# Side-chain requirements for a minibinder against a PepSY domain-containing protein

The target is a PepSY domain-containing protein from Rhizobiaceae, possibly a single domain of it, with the sequence: MKRLVAIAIASWAVGTAAVASERCNVPIADWQPRKVLQAKLESVGWKVRSIRSEDGCYEAFAINAEGEKVAAFFNPKSLEILDTKIEH

The starting design is a 93-residue minibinder with the sequence: SLDELEDEADRILEEYPELQDDVVDTFFLLAKFARQPDAKKGLEQAEAYVELITREIADALKEIVPSPKEQEELTNVFKSFFQELIKEKMANR

Modelled complex:
Amino acid sequence: MKRLVAIAIASWAVGTAAVASERCNVPIADWQPRKVLQAKLESVGWKVRSIRSEDGCYEAFAINAEGEKVAAFFNPKSLEILDTKIEH
Amino acid sequence: SLDELEDEADRILEEYPELQDDVVDTFFLLAKFARQPDAKKGLEQAEAYVELITREIADALKEIVPSPKEQEELTNVFKSFFQELIKEKMANR
């Protein structure tokens, strides 16, 4: 009955070619909570579906103020937008 | 023990599926820190992230659990689980 946890623990067993460089190089102690980024984006009209950590950055999947479905990268400390990609 | 904390965390995730993505994402990220070539840096990253995600889980529980006492108890289950997981997996490496 540990289906979800067992699947997640299995990710630890995946040996990996180390991907050494990350796009964002911010110490985790300096990261702001994801809820702060979500509130910032919603205050300017975005509809945030989720925020994950990717490449050392926050990646938000959202509908922007123009109604476009986007994946956008943010610095996890300053919360500045770094890149935006329109999704189909 | 870690097994008991795993069972407790799974029960909580079945009752509150809103937390599933955060917990799963945490496992993937902690696994990455465990593979950090500098073991001391990997442990520091893992411990720092547990503090961050614990606050985020606590905030999420405020939206779905009315009792502050229960909110704290549930949050502590995940915090203890992640801390014990780090100890067991990184100490066994």
């Amino acid at each position: 009955m540990k289906r979800l946890v067992a699947i997640a623990i299995a990710s630890w067993a995946v040996g990996t070619a180390a991907v050494a460089s990350e796009r964002c190089n911010v110490p985790i102690a300096d990261w702001q909570p994801r809820k702060v980024l979500q509130a910032k984006l919603e205050s300017v009209g975005w509809k945030v579906r989720s925020i994950r950590s990717e490449d050392g950055c926050y990646e938000a999947f959202a509908i922007n103020a123009e109604g476009e479905k986007v994946a956008a990268f943010f610095n996890p400390k300053s919360l500045e937008i770094l890149d935006t990609k329109i999704e189909h | 023990s870690l097994d008991e904390l795993e069972d407790e965390a799974d029960r909580i995730l079945e009752e509150y599926p809103e937390l599933q993505d955060d917990v799963v994402d945490t496992f993937f990220l902690l696994a990455k820190f465990a593979r950090q070539p500098d073991a001391k840096k990997g442990l520091e990253q893992a411990e720092a992230y547990v503090e961050l995600i614990t606050r985020e889980i606590a905030d999420a529980l405020k939206e779905i659990v009315p009792s502050p006492k229960e909110q704290e108890e549930l949050t502590n289950v995940f915090k203890s689980f992640f801390q014990e997981l780090i100890k067991e997996k990184m100490a066994n490496r």

The site has two parts. The target's N-terminal helix presents Leu4, Val5, Ala8 and Trp12 to binder helices 1, 2 and 4. Further along the target, Ile28, Trp31 and Pro33 form a nonpolar surface beside the basic Arg34 and Lys35, and this region meets binder helices 2 and 3.

All structures and binding effects described here are computed rather than measured, and may be mistaken. Each variant is built on, and compared with, the best design up to that point, called the baseline.

## Helices 1 and 2 along the target's N-terminal helix

The complex formed with the D10E variant is predicted to be about as tight as the starting one. Binder Asp10 lies against target Lys2 and Val5. The longer glutamate keeps both contacts, reaches target Met1 and hydrogen-bonds to the backbone of target Lys2. These additions bring no evident benefit, and aspartate stays.

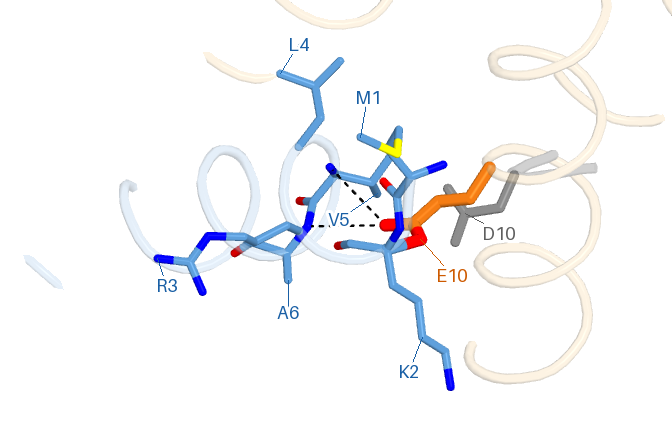
D10E beside target Met1 to Ala6, with the old side chain in gray, the new one in orange and target residues in blue. Only one of the repeated predictions is pictured each time, with dashes for its possible hydrogen bonds; some don't hold up in repeat predictions, and the text doesn't count them.

The computed effect of Q20E is better engagement of the target. Binder Gln20 rests on target Leu4, whereas Glu20 forms a salt bridge with target Arg3. Binder Asp10 also gains hydrogen bonds to the backbone of target Arg3 and Leu4, while several contacts with target Val5 disappear. An acid plausibly suits this basic end of the target, and Q20E enters the baseline.

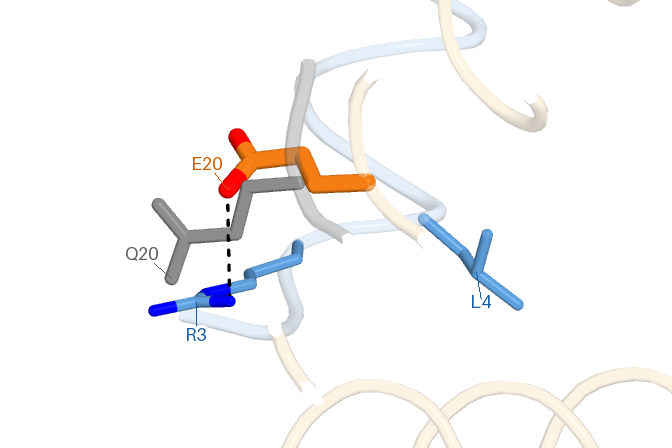
Q20E with target Arg3 and Leu4.

If F28R+L29T is made, the binder is expected to bind better. Binder Phe28 lies on target Ala10 and Ser11, but Arg28 reaches a target strand, pairing with Glu54, hydrogen-bonding to the Ser53 backbone and lying against Arg52 despite their like charges. Binder Thr29 replaces leucine's packing against target Ser53 with a hydrogen bond, and binder Lys32 switches its salt bridge from target Glu22 to Glu54. Polar partners appear to suit this strand, although the comparison cannot divide the credit between the substitutions. Both are carried forward.

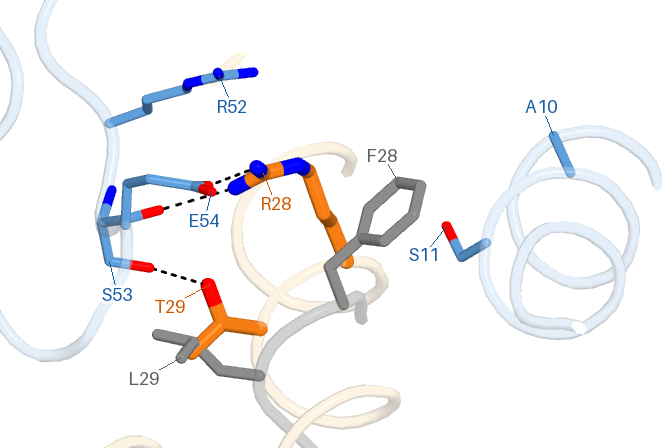
F28R+L29T with target Ala10, Ser11, Arg52, Ser53 and Glu54.

When V24E is introduced, modelled binding is essentially unchanged. Valine and glutamate both contact target Ile7, the latter perhaps through its methylene groups, which would leave the charge free to face solvent. The baseline keeps Val24.

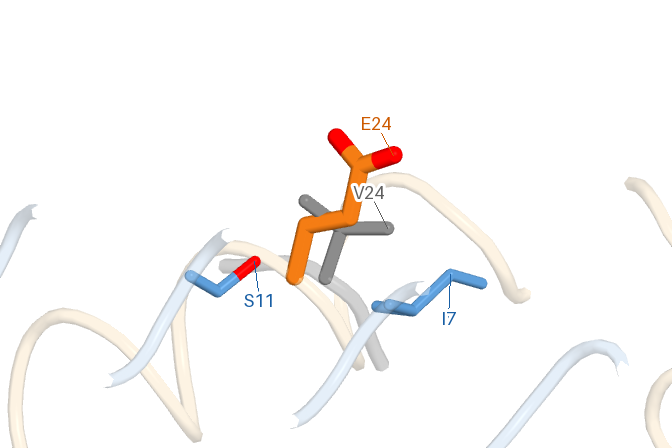
V24E with target Ile7 and Ser11.

The F27I+P37K complex is predicted to be looser than that of the baseline. Binder Phe27 spans target Leu4, Ile7, Ala8 and Trp12, while Ile27 meets target Val5, Ala8 and Ile9 in a shifted pose. The salt bridge from binder Asp7 to target Lys2 is also lost. Binder position 37, in a loop, makes no persistent contact as either residue. Loss of the aromatic ring is thus the more visible explanation, but removing a proline could also alter the loop. Neither substitution is kept.

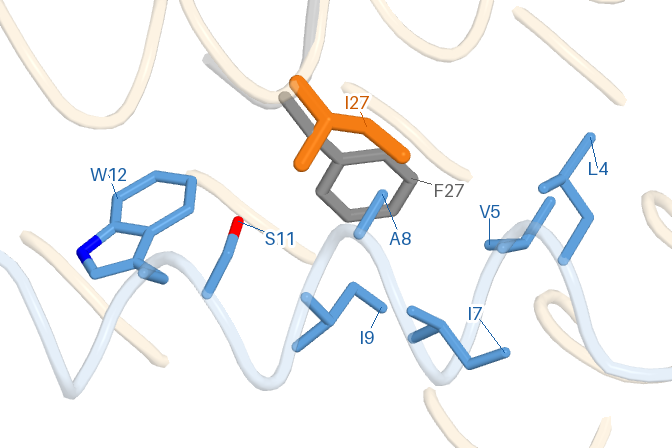
F27I against the target helix, including Leu4, Ala8, Ile9 and Trp12.

## Around target Trp12 and the Arg52 to Glu54 strand

With L85F, predicted target engagement is comparable to the baseline. Both side chains pack against target Trp12 from binder helix 4. The aromatic ring seems to offer nothing beyond what leucine supplies, even with a new salt bridge elsewhere between binder Glu6 and target Lys2, so the binder retains Leu85.

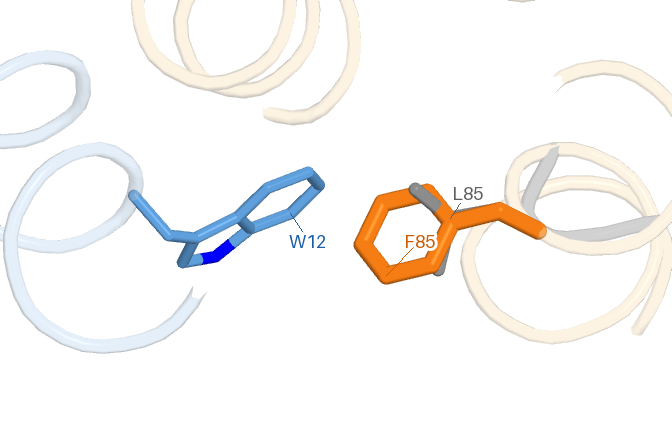
L85F beside target Trp12.

A binder carrying F27Y+R28Y is expected to bind far worse. Binder Tyr27 still contacts target Leu4 and Ala8, but no longer Ile7 or Trp12. Binder Tyr28 settles on target Ser11, giving up all of arginine's strand interactions, and the hydrogen bond from binder Thr29 to target Ser53 goes too. Either substitution could account for much of the decline, and the pair is discarded.

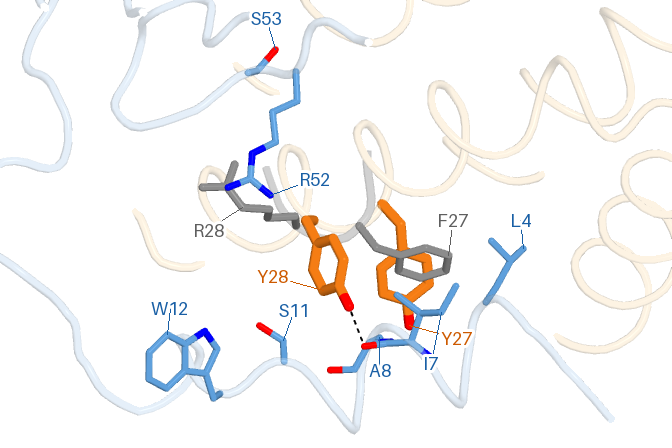
F27Y+R28Y with target residues including Leu4, Ser11, Trp12 and Ser53.

Introducing R28K greatly weakens predicted binding. Lysine preserves the positive charge but only grazes target Ser11, leaving target Arg52, Ser53 and Glu54 without this partner. Charge alone therefore seems insufficient. Arginine's longer reach and flat guanidinium group, with its several hydrogen-bond donors, probably let it engage a carboxylate and the backbone together. Arg28 remains in the baseline.

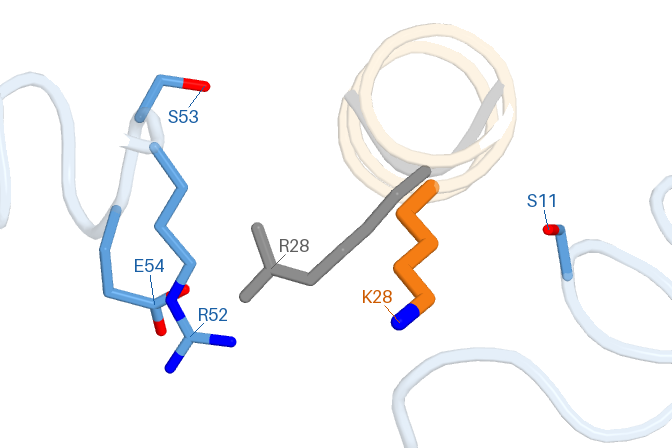
R28K with target Ser11, Arg52, Ser53 and Glu54.

## Helices 2 and 3, from target Trp12 to Arg34

The complex bearing Q45I is modelled as far looser than the baseline complex. Binder Gln45 hydrogen-bonds to target Glu22, which an isoleucine side chain cannot do. Ile45 instead leans on target Ile28, while binder Phe33 loses its contact with that same residue. The new packing apparently fails to make up for these losses, and glutamine is retained.

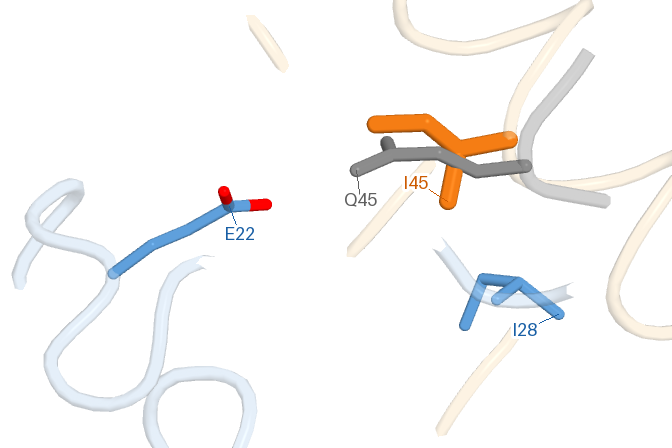
Q45I with target Glu22 and Ile28.

L30I has no appreciable effect on computed engagement. Isoleucine contacts target Trp12 as leucine does, and binder Tyr49 picks up a contact with target Ser53. A differently branched side chain of the same size seems acceptable, but the baseline keeps Leu30.

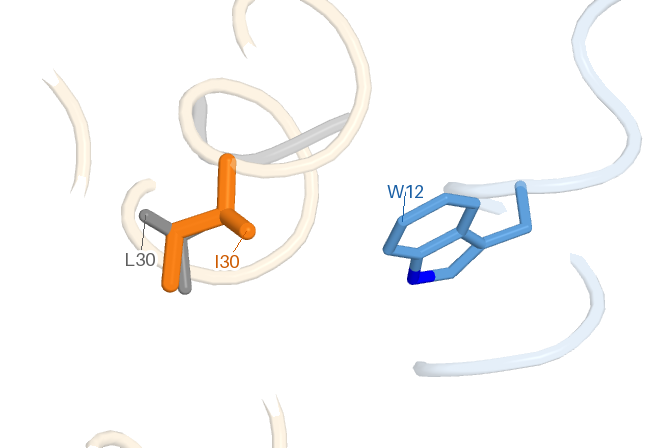
L30I beside target Trp12.

If D22L is made, the binder is predicted to bind far better. Binder Asp22 forms a salt bridge with target Arg34, and Leu22 packs against that arginine instead. Binder Tyr49 gains a hydrogen bond to target Arg34 and a contact with target Ser53, and binder Pro37 meets target Val19.

Giving up a salt bridge may cost little here, because target Arg34 has binder Asp25 and Glu56 as acidic partners in this variant. Leucine could cover the arginine's aliphatic stem while reducing the crowding of negative charge around it. D22L joins the baseline.

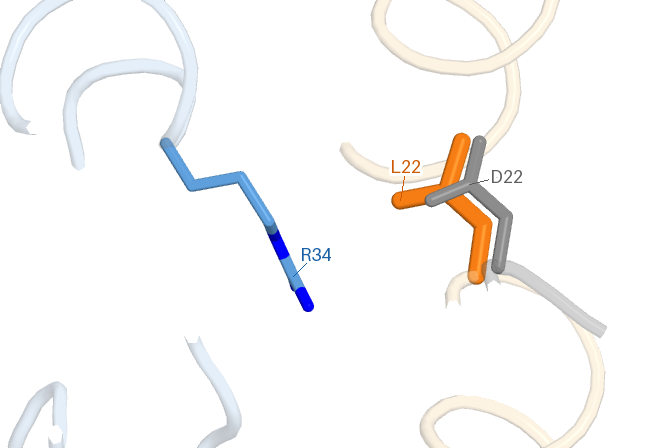
D22L beside target Arg34.

When L30A is introduced, modelled binding falls sharply. In this baseline binder Leu30 only brushes target Trp12, as does Ala30, so direct contact does not explain the result. The losses lie elsewhere: binder Pro37 leaves target Val19, and binder Lys41 and Gln45 both lose their bonds to target Glu22. Since isoleucine was tolerated, bulk at position 30 may support the binder's own structure and hold those residues in place. Leucine stays.

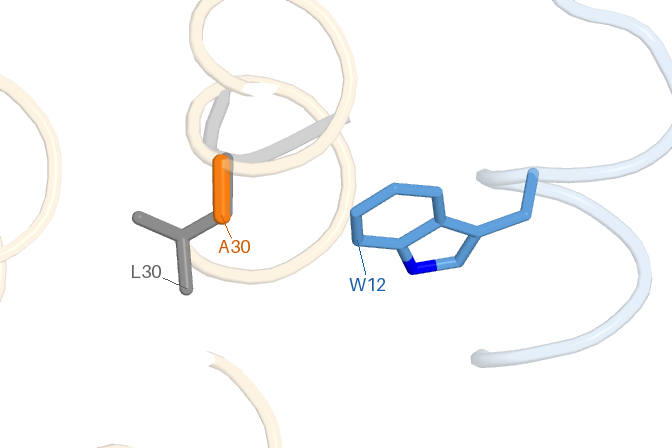
L30A beside target Trp12.

The I53V complex is predicted to be about as tight as that of the baseline. Either side chain makes only glancing contact with target Arg34, which may be why shortening it matters little. The salt bridge from binder Lys41 to target Glu22 is lost here too, suggesting that it is dispensable on its own. The substitution is not adopted.

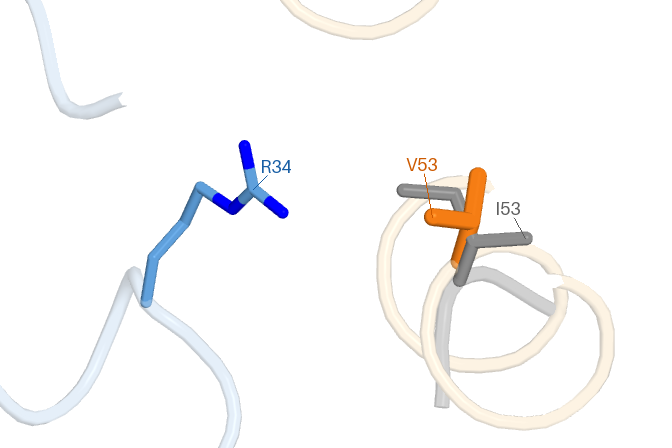
I53V near target Arg34.

## Charged binder positions across the interface

Computed engagement with K89L is comparable to the baseline. Binder Lys89 and Leu89 both lie against target Trp12, consistent with lysine using its hydrocarbon portion there. Binder Ala31 and Ala34 lose contact with the tryptophan without an evident net penalty. The baseline keeps Lys89.

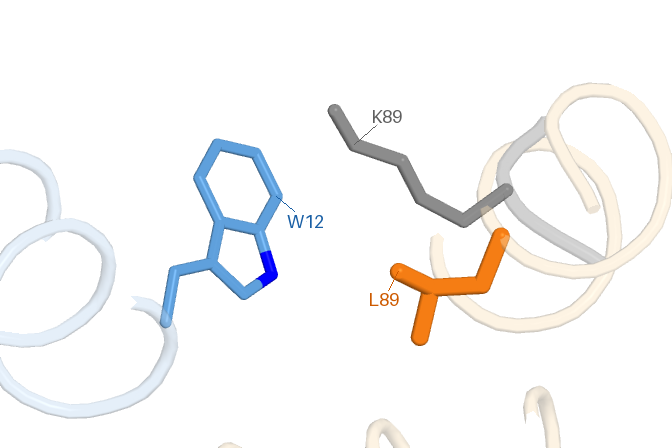
K89L beside target Trp12.

With E20A+R28Y, the binder is expected to bind worse. Binder Ala20 loses the salt bridge to target Arg3 and scarcely reaches target Leu4, while binder Tyr28 finds no lasting contact in place of arginine's hold on the strand. Binder Asp7 and Asp10 now pair with target Arg3, which may offer some compensation. The separate costs of the two substitutions are unresolved, and neither is carried forward.

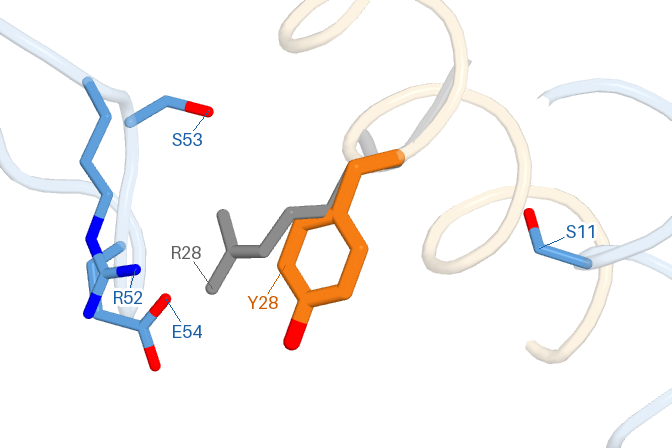
R28Y with target Ser11, Arg52, Ser53 and Glu54.

Introducing E56W severely weakens predicted binding. Binder Glu56 packs against target Pro33 and Arg34, and holds the arginine through both a salt bridge and a hydrogen bond to its backbone. With tryptophan, no reliable arrangement of the complex emerges, so its contacts cannot be described. A bulky neutral ring presumably cannot reproduce the carboxylate's interactions, and glutamate is retained.

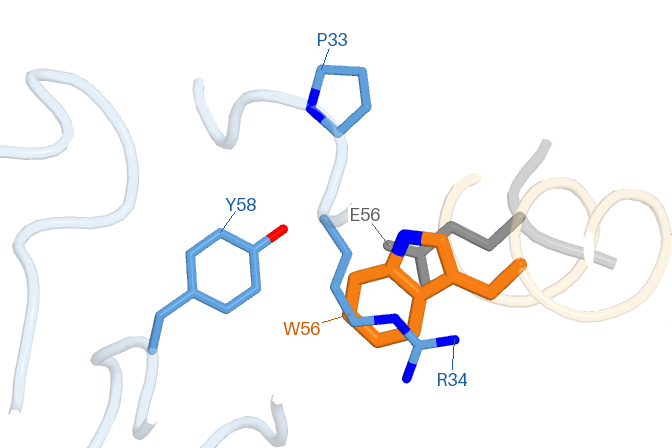
E56W with target Pro33, Arg34 and Tyr58.

## The interface as a whole

The best design of the series carries Q20E+D22L+F28R+L29T. It is predicted to bind far better than the starting design, and its interface is modelled with confidence.

Its sequence is: SLDELEDEADRILEEYPELEDLVVDTFRTLAKFARQPDAKKGLEQAEAYVELITREIADALKEIVPSPKEQEELTNVFKSFFQELIKEKMANR

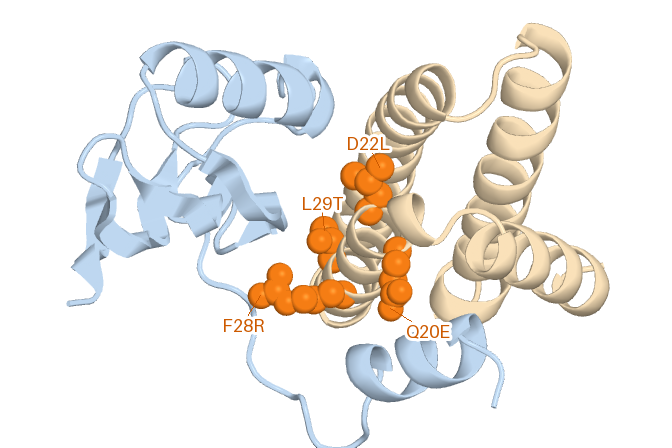
The whole final complex, with the target in pale blue, the binder in pale orange and side chains that differ from the start as orange spheres.

Along the target's N-terminal helix, the predictions favor an acid at binder position 20 for target Arg3, and phenylalanine at 27 over target Leu4, Ile7 and Ala8, although that phenylalanine was only replaced in paired substitutions. At the target strand, they favor arginine specifically at binder position 28 for Ser53 and Glu54, accompanied by threonine at 29, whose own contribution is not isolated. Around target Arg34, they favor leucine at binder position 22 together with glutamate at 56. Target Glu22 appears to need a hydrogen-bonding partner such as glutamine at binder position 45, and binder position 30 a leucine-sized nonpolar side chain.

Binder positions 10, 24, 53, 85 and 89 tolerate the substitutions tried, with no predicted gain. The changes to avoid, on these predictions, are lysine or aromatic residues at 28, aspartate at 22, alanine at 30, and hydrophobic replacements for the polar side chains at 45 and 56.